Designing a Minibinder for a NERD Domain-Containing Protein

Greasy side chains, acids and exposed stretches of backbone lie close together on the surface considered here. A binder has to bury the first, offer positive charge to the second and hydrogen bond to the third, all from one small fold. The target is a NERD domain-containing protein from a Microthrixaceae bacterium, and the binder is a minibinder of 90 residues. Every structure and every binding outcome described below was computed; none was measured in a laboratory.

Target sequence: MLRHQNPAATSSDRVLKVPDGFVVRRSGNHWAVAGPTGLFLVGKAGPVPETDAERTAMGAHRLRTGLAEVLDVVPFVDPVLVSSLEGHVNGCALVEPDLLESFIAHGPRVVSEGELQLIRHHLPGVITSIELDGGLC

Starting binder sequence: RYMLKVFAIREGDSWVLEAYAFRGNESYEMESEIDDPDLDPDEIVEEMKRLARRFIDLVGLEPVGEQDFRIEQDDDGYERYRIIYKARPR

Folding the sequences together gives this model.
């Protein structure tokens, strides 16, 4: 848990801390995260979290659809909102910033190393294609 | 407070149930396995709730708020059940 104290996001003014071995790619106001415990699309909850949840869930669907065009098997993409509020909104868990890394790290291992390497290879192109088609959200 | 995640996932001829609780750098986990691949969804959820009750009792927590329940399915049709909620020390 404490192995990575200073992860870096090379293309963003904001840093999203993820566990070792995870891949992160920012697109607009969202972060696509991939690792052994699954795929996630992380957004931030604003004043109207129901809207943010809908946008993040839609973005997760778009990301899965895009990956499905280049991968044989694509795991579910879990939409997650970062928020200081408690609870959940429209099926998106609200996760405090300090708990996000642990939230991502804790779960069944559903992505093999081979699958993760394929995701790592294709994720930039898929994100770019989605951005050219109006963005994730 | 803690965040809790409880999963049930099909592995071969069994269901593997996993429970996690975490807050900051503090975490706990517990696992259970059920050698019955033919449980229906209601039975799986009940087993998840049973594991959750044992788990929070062992850690010394109590649930706060509503549970977020989801069935997740990959492209091959493998299902994963998930319950997420918050908890606080007793």
């Amino acid at each position: 848990m404490l192995r990575h104290q200073n992860p870096a996001a090379t293309s963003s003014d904001r840093v999203l801390k993820v566990p070792d071995g995870f891949v992160v790619r920012r697109s607009g106001n969202h972060w696509a995260v991939a690792g052994p415990t699954g795929l996630f699309l992380v957004g931030k909850a604003g004043p109207v979290p129901e809207t943010d949840a809908e946008r993040t869930a839609m973005g997760a669907h778009r990301l899965r659809t895009g990956l499905a065009e280049v991968l044989d098997v694509v795991p579910f993409v879990d939409p997650v909102l970062v928020s200081s509020l408690e609870g959940h909104v429209n099926g998106c868990a609200l996760v405090e910033p300090d708990l996000l890394e642990s939230f991502i790290a804790h779960g069944p291992r559903v992505v093999s190393e081979g699958e993760l390497q394929l995701i790592r290879h294709h994720l930039p192109g898929v994100i770019t294609s989605i951005e050219l088609d109006g963005g994730l959200c | 407070r803690y965040m809790l995640k409880v999963f049930a996932i099909r592995e071969g001829d069994s269901w593997v149930l996993e429970a996690y609780a975490f807050r900051g750098n503090e975490s706990y986990e517990m696992e259970s396995e059920i050698d019955d691949p033919d449980l229906d969804p209601d039975e799986i959820v009940e087993e998840m709730k049973r594991l959750a009750r044992r788990f929070i009792d062992l850690v010394g927590l109590e649930p706060v708020g509503e549970q977020d329940f989801r069935i997740e399915q990959d492209d091959d049709g493998y299902e994963r059940y998930r319950i997420i909620y918050k908890a606080r020390p007793r």

The target's Leu99, Phe103 and Pro108 form a greasy patch, with His106 beside it. Its Glu86 and Asp78 carry negative charge, and its Arg64 is positive. In the modelled complex, the binder's Phe22 sat on the patch, and its Lys5 packed on Phe103 while its side chain hydrogen bonded to the backbone of Phe103 and His106. Binder Arg1 paired with Glu86, Arg70 and Arg82 with Asp78, and Asp75 with Arg64. This was the first parent sequence.

The first design made a single change, Phe22Trp. Phe22, on a strand of the binder, packed against the target's Leu99, Ser102, Phe103 and His106. Predicted affinity fell sharply, and the parent sequence stayed as it was. The model no longer placed the binder with confidence, so no new contacts can be read. Tryptophan is also aromatic but larger, and probably did not fit the space that phenylalanine had filled.

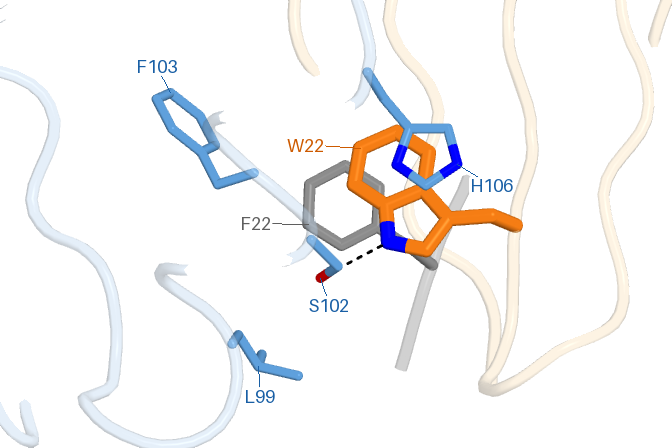
Phe22Trp, with the old side chain in gray, the new one in orange, and the target's Leu99, Ser102, Phe103 and His106 in blue. The close-ups each come from a single predicted structure, whose polar contacts are dashed; the text follows the consensus of the predictions, so the two can differ.

The next design combined Asp68Glu, Arg70Tyr, Arg80Glu and Lys86Ala. Asp68 packed on the target's His88. Arg70 lay against Phe76, formed a salt bridge with Asp78, and hydrogen bonded through its side chain to the backbone of Gly91. Arg80 and Lys86 made only slight contacts. Predicted affinity fell sharply, and the starting sequence remained the parent. The complex was again too uncertain to read. Tyrosine cannot replace the positive charge that Arg70 had offered Asp78, a plausible part of the loss, though four changes came together.

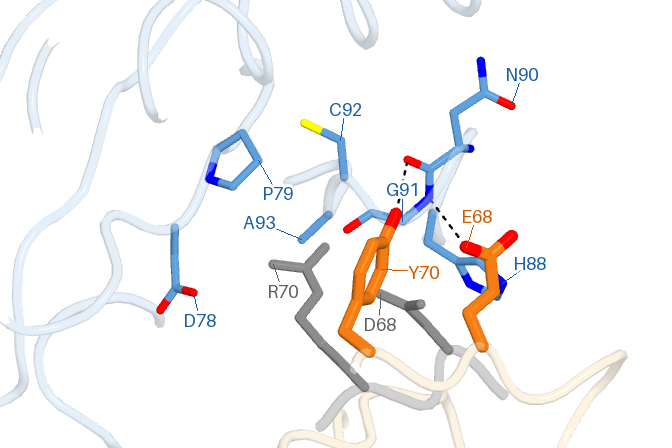
Arg70Tyr and Asp68Glu, with the target's Asp78, Pro79, His88, Asn90, Gly91, Cys92 and Ala93.

Another design carried Glu66Thr, Asp75Tyr, Arg82Lys and Lys86His. Glu66 and Lys86 had slight contacts at most. Asp75, in a loop, formed a salt bridge with the target's Arg64, and its side chain hydrogen bonded to the backbone of Val74. Arg82 formed a salt bridge with Asp78. Again predicted affinity fell sharply and the parent sequence was kept. Without a trustworthy pose, the loss cannot be assigned to any one of the four.

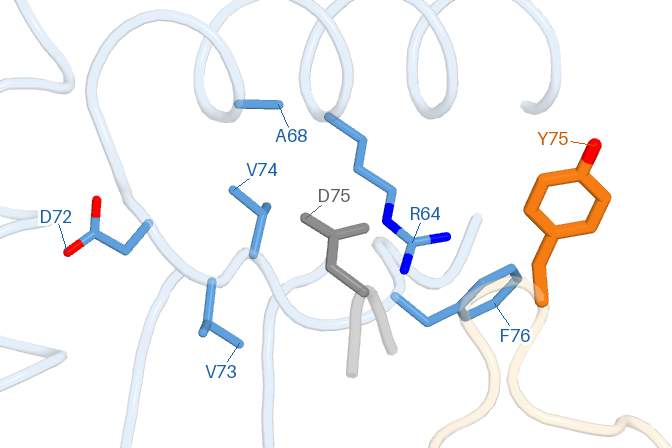
Asp75Tyr, the variant laid onto the earlier design's pose, with the target's Arg64, Ala68, Asp72, Val73, Val74 and Phe76.

Lys5Trp, Phe22Gln, Val64His and Asp75Val were then tried together. They replaced the lysine that bonded to the backbone of Phe103 and His106, the phenylalanine on the greasy patch, a valine that just brushed Glu86, and the aspartate paired with Arg64. The result was a sharp drop in predicted affinity, so the parent sequence did not change. No reliable interface was modelled. Glutamine is polar and has no ring, which probably suits the patch around Leu99 and Phe103 poorly, but the other changes may have contributed.

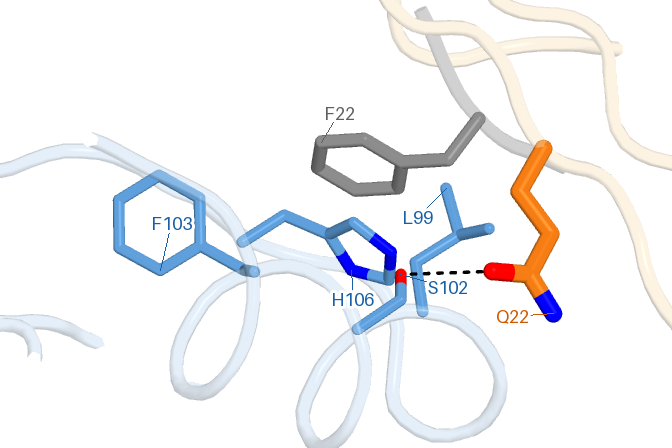
Phe22Gln, with the target's Leu99, Ser102, Phe103 and His106.

The following design joined Lys5Arg, Phe22Met, Arg82Asn and Ile84Val. The first two positions held the contacts already described, Arg82 paired with Asp78, and Ile84 packed on the target's Phe103. Predicted affinity fell sharply once more, leaving the parent sequence in place. The binder's position was not predicted confidently. Methionine is greasy but lacks an aromatic ring, one possible reason, though the combination hides the share of each change.

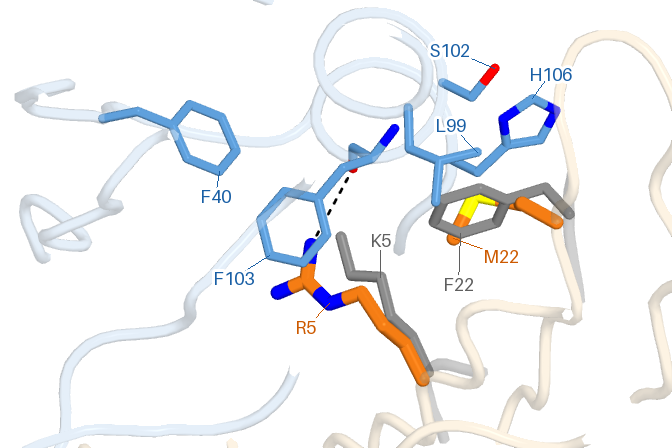
Phe22Met and Lys5Arg, with the target's Phe40, Leu99, Ser102, Phe103 and His106.

Next, Tyr20His was made alone. Tyr20 packed on the target's His106 and Gly107, and its side chain hydrogen bonded to the backbone of Gly107. Predicted affinity fell sharply, and tyrosine stayed in the parent sequence. The new contacts could not be resolved. Histidine is smaller than tyrosine and may have covered this surface less well in this sequence.

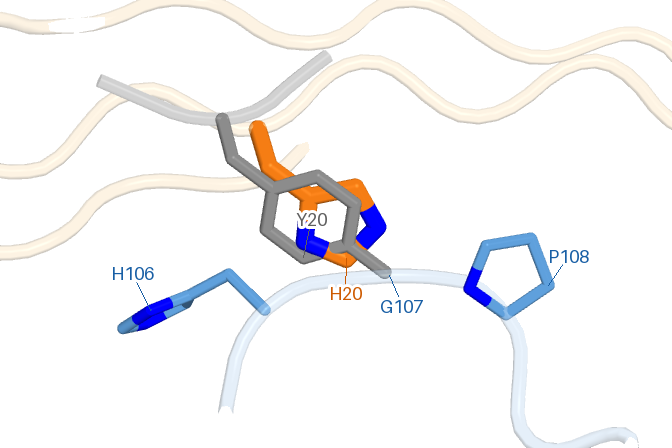
Tyr20His, with the target's His106, Gly107 and Pro108.

Arg1Phe, Lys5Glu, Gly24Pro and Arg82Glu came together in the next design. Arg1 formed a salt bridge with the target's Glu86, and Arg82 one with Asp78. Lys5 bonded to the backbone of Phe103 and His106, while Gly24, in a loop, hydrogen bonded through its own backbone to Ser102. This combination brought a sharp fall in predicted affinity and was not carried forward. Its pose was too uncertain to interpret. Glu82 would place a negative charge where Arg82 had met the negative Asp78, so repulsion is a likely contributor.

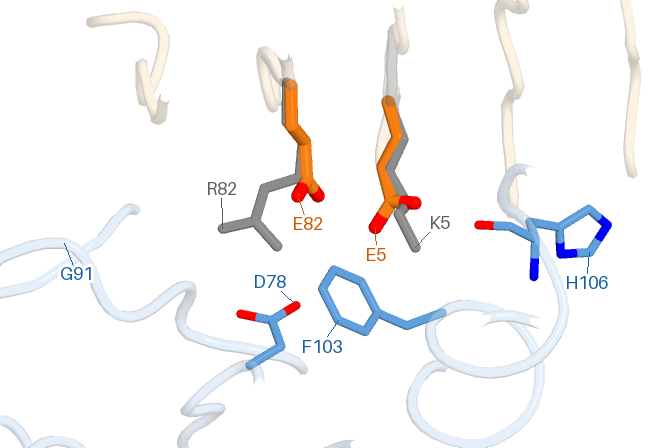
Lys5Glu and Arg82Glu, the variant laid onto the earlier design's pose, with the target's Asp78, Gly91, Phe103 and His106.

Gly24Pro was then tested by itself, again replacing the glycine whose backbone bonded to the target's Ser102. Predicted affinity rose sharply, and Pro24 entered the parent sequence. The modelled bond to Ser102 was gone, but the proline packed on Asp98 and Leu99. Its nonpolar ring offers Leu99 a surface that glycine lacks, which probably helped.

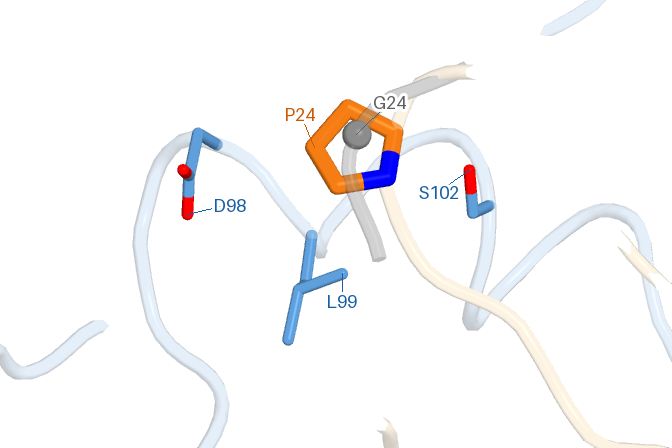
Gly24Pro, with the target's Asp98, Leu99 and Ser102.

From this new parent sequence, a design changed Gln67Asp and Asp68Pro. Gln67 had no steady contact with the target, and Asp68 now only grazed Cys92 and Ala93. Predicted affinity fell, and neither change was kept. Both new residues lacked steady contacts, and the binder's Asp76 no longer packed on the target's Val73. Proline fits poorly into strands, so it may have disturbed this edge, though the pair was not separated.

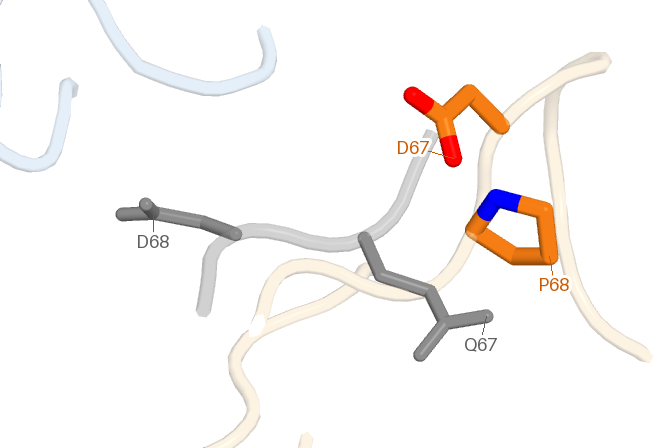
Asp68Pro and Gln67Asp, the old binder laid onto the new pose, with no target residue close enough to be drawn.

Gln67Asp appeared again, now with Ile71Arg, Gln73Asp and Asp75Ser. Gln67 and Ile71 had no steady target contacts. Gln73 hydrogen bonded through its backbone to the target's Arg64, and Asp75 formed a salt bridge with the same arginine. Predicted affinity rose, and all four changes joined the parent sequence. Yet the visible contacts had thinned: Asp67 touched His88 lightly, Asp73 touched Arg64 lightly, and Arg71 and Ser75 had no steady partner. The contacts do not explain the gain.

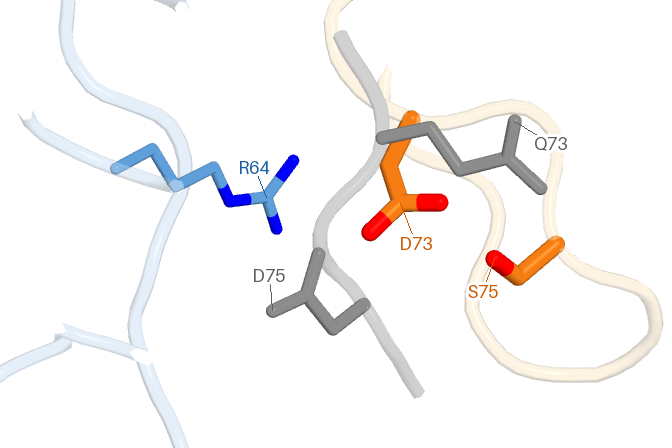
Asp75Ser and Gln73Asp, the old binder laid onto the new pose, with the target's Arg64.

Glu18Phe and Glu72Lys followed. Glu18 packed on the target's Pro108. Glu72 packed on Phe76, with its negative charge close to that of Asp78. Predicted affinity fell, and both glutamates were retained. Phe18 still packed on Pro108, and Lys86 gained packing on Glu86, but Lys72 lost steady contact. Reversing the charge near Asp78 was therefore not enough; the lost packing on Phe76 may have mattered more.

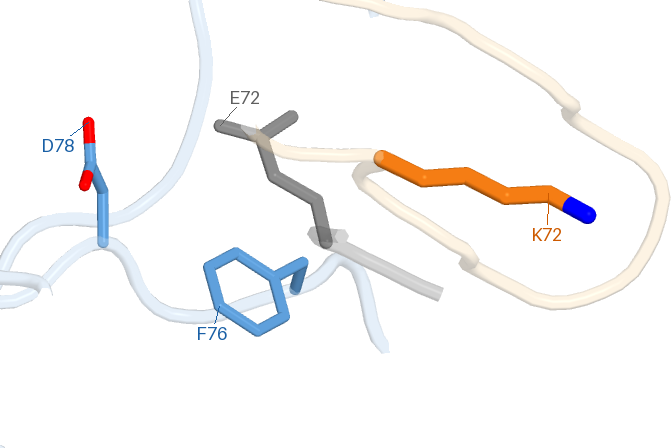
Glu72Lys, with the target's Phe76 and Asp78.

Tyr20Val came next, alone. In the current parent sequence, Tyr20 packed on the target's His106, Gly107 and Pro108, and its side chain bonded to the backbone of Gly107. The change sent predicted affinity down sharply, so tyrosine stayed. Val20 packed only on His106, and the neighboring Glu18 lost its packing on Pro108. Valine has neither an aromatic ring nor a polar group, which plausibly accounts for the thinner contact.

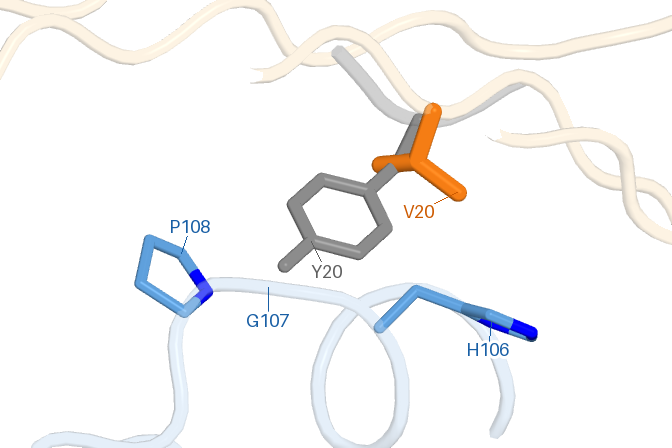
Tyr20Val, with the target's His106, Gly107 and Pro108.

The next design combined Phe7Tyr, Tyr20His, Asp73Gln and Lys86Arg. Phe7 packed on the target's Gly107 and Pro108, and Tyr20 held the contacts just described. Asp73 lightly touched Arg64; Lys86 did the same to Leu85, Gly87 and Leu94. Predicted affinity rose, and the four changes were carried forward. Tyr7 kept Pro108, and His20 kept His106 and Gly107 but lost the bond to the backbone of Gly107. Gln73 regained its backbone bond to Arg64. Arg86 packed on Glu86, and its side chain bonded to the backbone of Gly87 and Leu94. Nearby, Asp74 now packed on Val73 and Pro75, and Ser75 formed a backbone-to-backbone bond with Val74. These added contacts may have outweighed what His20 gave up, but no single change can be credited.

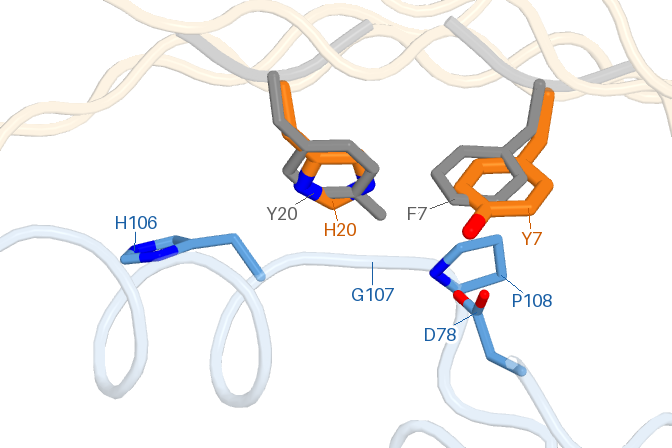
Tyr20His and Phe7Tyr, with the target's Asp78, His106, Gly107 and Pro108.

Val16Arg and Ala21Leu were added to that sequence. Neither old residue had steady contact with the target. Predicted affinity rose, and both changes were kept. The new side chains did not reach the target either. Elsewhere, Arg86 gained a salt bridge with Glu86 and lost its bond to the backbone of Gly87. How two distant changes would produce the gain is not evident from the contacts.

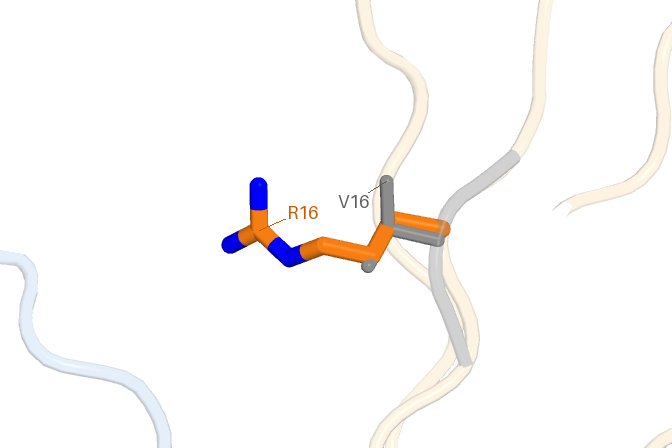
Val16Arg, with no target residue close enough to be drawn.

Against this parent sequence, a design carried Arg1Asn, Glu18Trp, Pro24Val and Asp68Tyr. Arg1 packed on and paired with the target's Glu86, Glu18 packed on Pro108, Pro24 on Leu99, and Asp68 on His88. Predicted affinity fell, and none of the four was kept. Tyr68 actually gained contacts, packing on His88, Gly91 and Ala93 and bonding through its side chain to the backbone of Gly91. Trp18 kept Pro108, and Met3 gained Val95. However, Asn1 had only a hydrogen bond to Glu86, Val24 shifted to Asp98, and Phe22 lost Leu99. The missing charge at position 1 may have contributed.

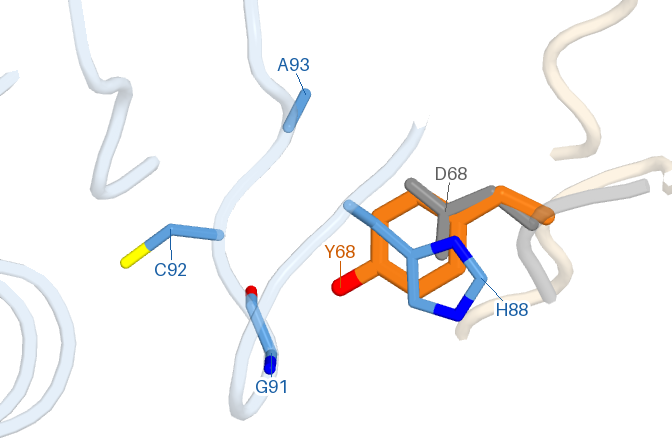
Asp68Tyr, with the target's His88, Gly91, Cys92 and Ala93.

Another design changed Arg1Lys, Pro24Ser, Ser75Gly and Arg86Val. Arg1 and Pro24 had the contacts just given. Ser75 packed on the target's Arg64 and Val74 and bonded to the backbone of Val74 through both its backbone and its side chain. Arg86 packed on Glu86, paired with Glu86 and Glu96, and bonded through its side chain to the backbone of Leu94. Predicted affinity fell, and the parent sequence stood. Lys1 paired with both glutamates, and Met3 gained Val95. The backbones of Ser24 and Arg23 bonded to Ser102. Against this, Gly75 and Val86 made only light contacts, Phe22 lost Leu99, and Asp74 lost Val73. Valine's lack of charge beside two acids is one likely cause among several.

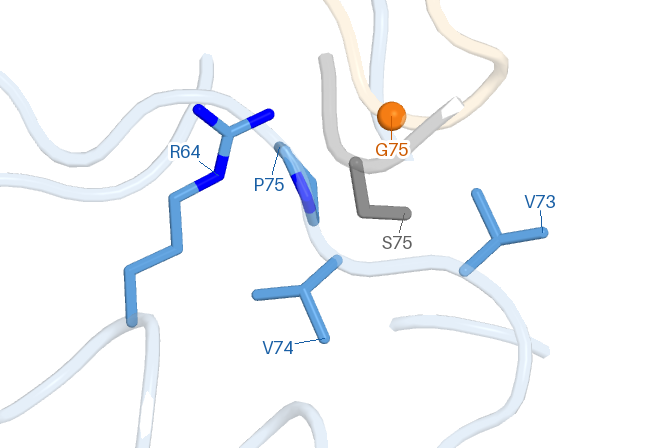
Ser75Gly, the old binder laid onto the new pose, with the target's Arg64, Val73, Val74 and Pro75.

Phe22Asn, Asp68Gln, Arg70Ser and Glu72Met were grouped next. Phe22 still covered the target's Leu99, Ser102, Phe103 and His106, and Asp68 packed on His88. Arg70 packed on Phe76, paired with Asp78 and bonded to the backbone of Gly91, while Glu72 lay against Phe76 near Asp78. Predicted affinity fell sharply, and all four were dropped. Asn22 reached only Ser102, and Ser70 had no steady contact. Gln68 kept His88 and gained side-chain bonds to the backbone of Val89 and Cys92, and Met72 still packed on Phe76. Asparagine is small and polar, a poor substitute on a greasy patch, although the loss of Arg70 may have weighed as much.

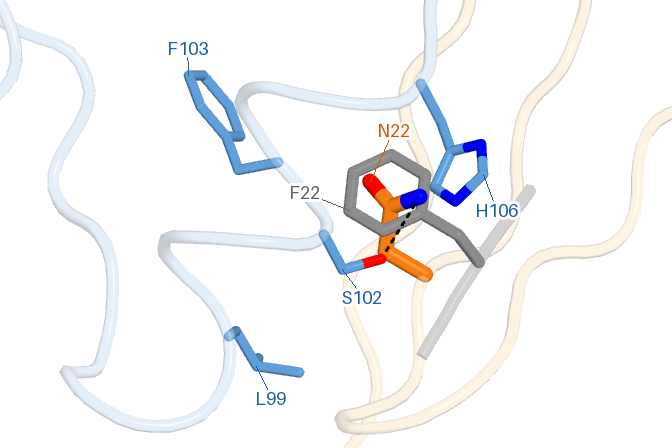
Phe22Asn, with the target's Leu99, Ser102, Phe103 and His106.

A further design joined Arg1Gly, Arg70Lys, Asp76Ala and Arg80Met. Arg1 packed on and paired with the target's Glu86, and Arg70 held its contacts with Phe76, Asp78 and Gly91. Asp76 touched Asp72 and Val73 lightly, and Arg80 did the same to Pro108 and Val110. Predicted affinity fell, and the parent sequence was unchanged. Lys70 kept every contact of Arg70, Ala76 packed on Val73, and Met80 resembled Arg80. Gly1 had no steady contact, and Ser27 lost His106. Glycine has no side chain to offer Glu86, which may explain part of the fall.

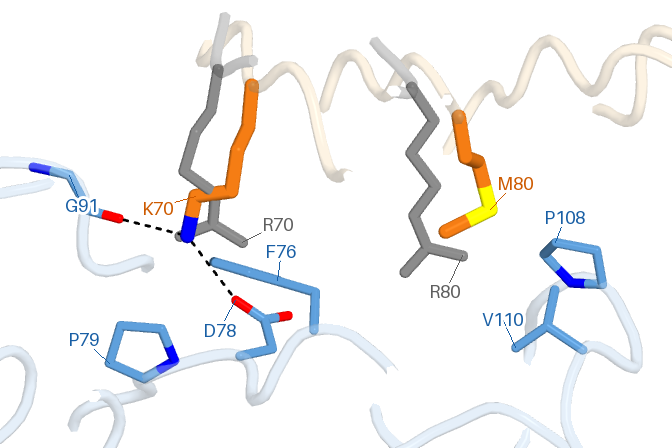
Arg70Lys and Arg80Met, with the target's Phe76, Asp78, Pro79, Gly91, Pro108 and Val110.

The best design overall was thus the one that added Arg16 and Leu21. Its predicted affinity was far above that of the starting sequence, and its interface was modelled with confidence.

Best binder sequence: RYMLKVYAIREGDSWRLEAHLFRPNESYEMESEIDDPDLDPDEIVEEMKRLARRFIDLVGLEPVGEDDFRREQDSDGYERYRIIYRARPR

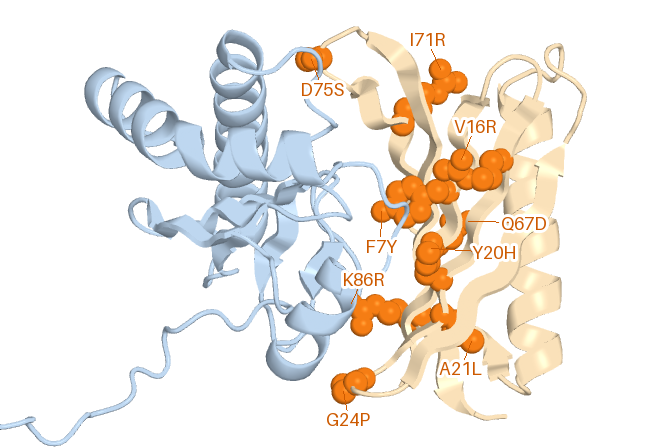
The whole final complex, with the target in pale blue, the binder in pale orange, and the side chains that differ from the start as orange spheres.

The predictions favor a binder that covers the target's greasy patch with phenylalanine at position 22. Tryptophan failed there alone, and methionine, glutamine and asparagine fell within combinations. Position 24 favors proline, whose benefit was shown in isolation; valine and serine appeared only in mixed designs that fell. Position 20 needs a ring: valine was unfavorable alone, while histidine fell alone in the starting sequence but was accepted later alongside other changes.

Around the patch, positive charge is favored near the target's acids. Arginine at positions 1 and 86 faces Glu86, and arginine at position 70 faces Asp78. Lysine kept the pairing at positions 1 and 70, but both designs fell for reasons that cannot be separated. Lysine at position 5 is best left alone, since every replacement came in a design that fell sharply. Glutamate at position 72 also seems worth keeping for its packing on Phe76, despite the nearby Asp78. At position 75, serine is compatible with a strong prediction, while tyrosine, valine and glycine appeared only in designs that fell.

The main things to avoid are polar or oversized side chains at position 22, loss of the ring at position 20, and uncharged residues where arginine meets an acid. Contacts alone are an incomplete guide: some predicted gains came from changes that never touched the target, and some designs fell despite new contacts.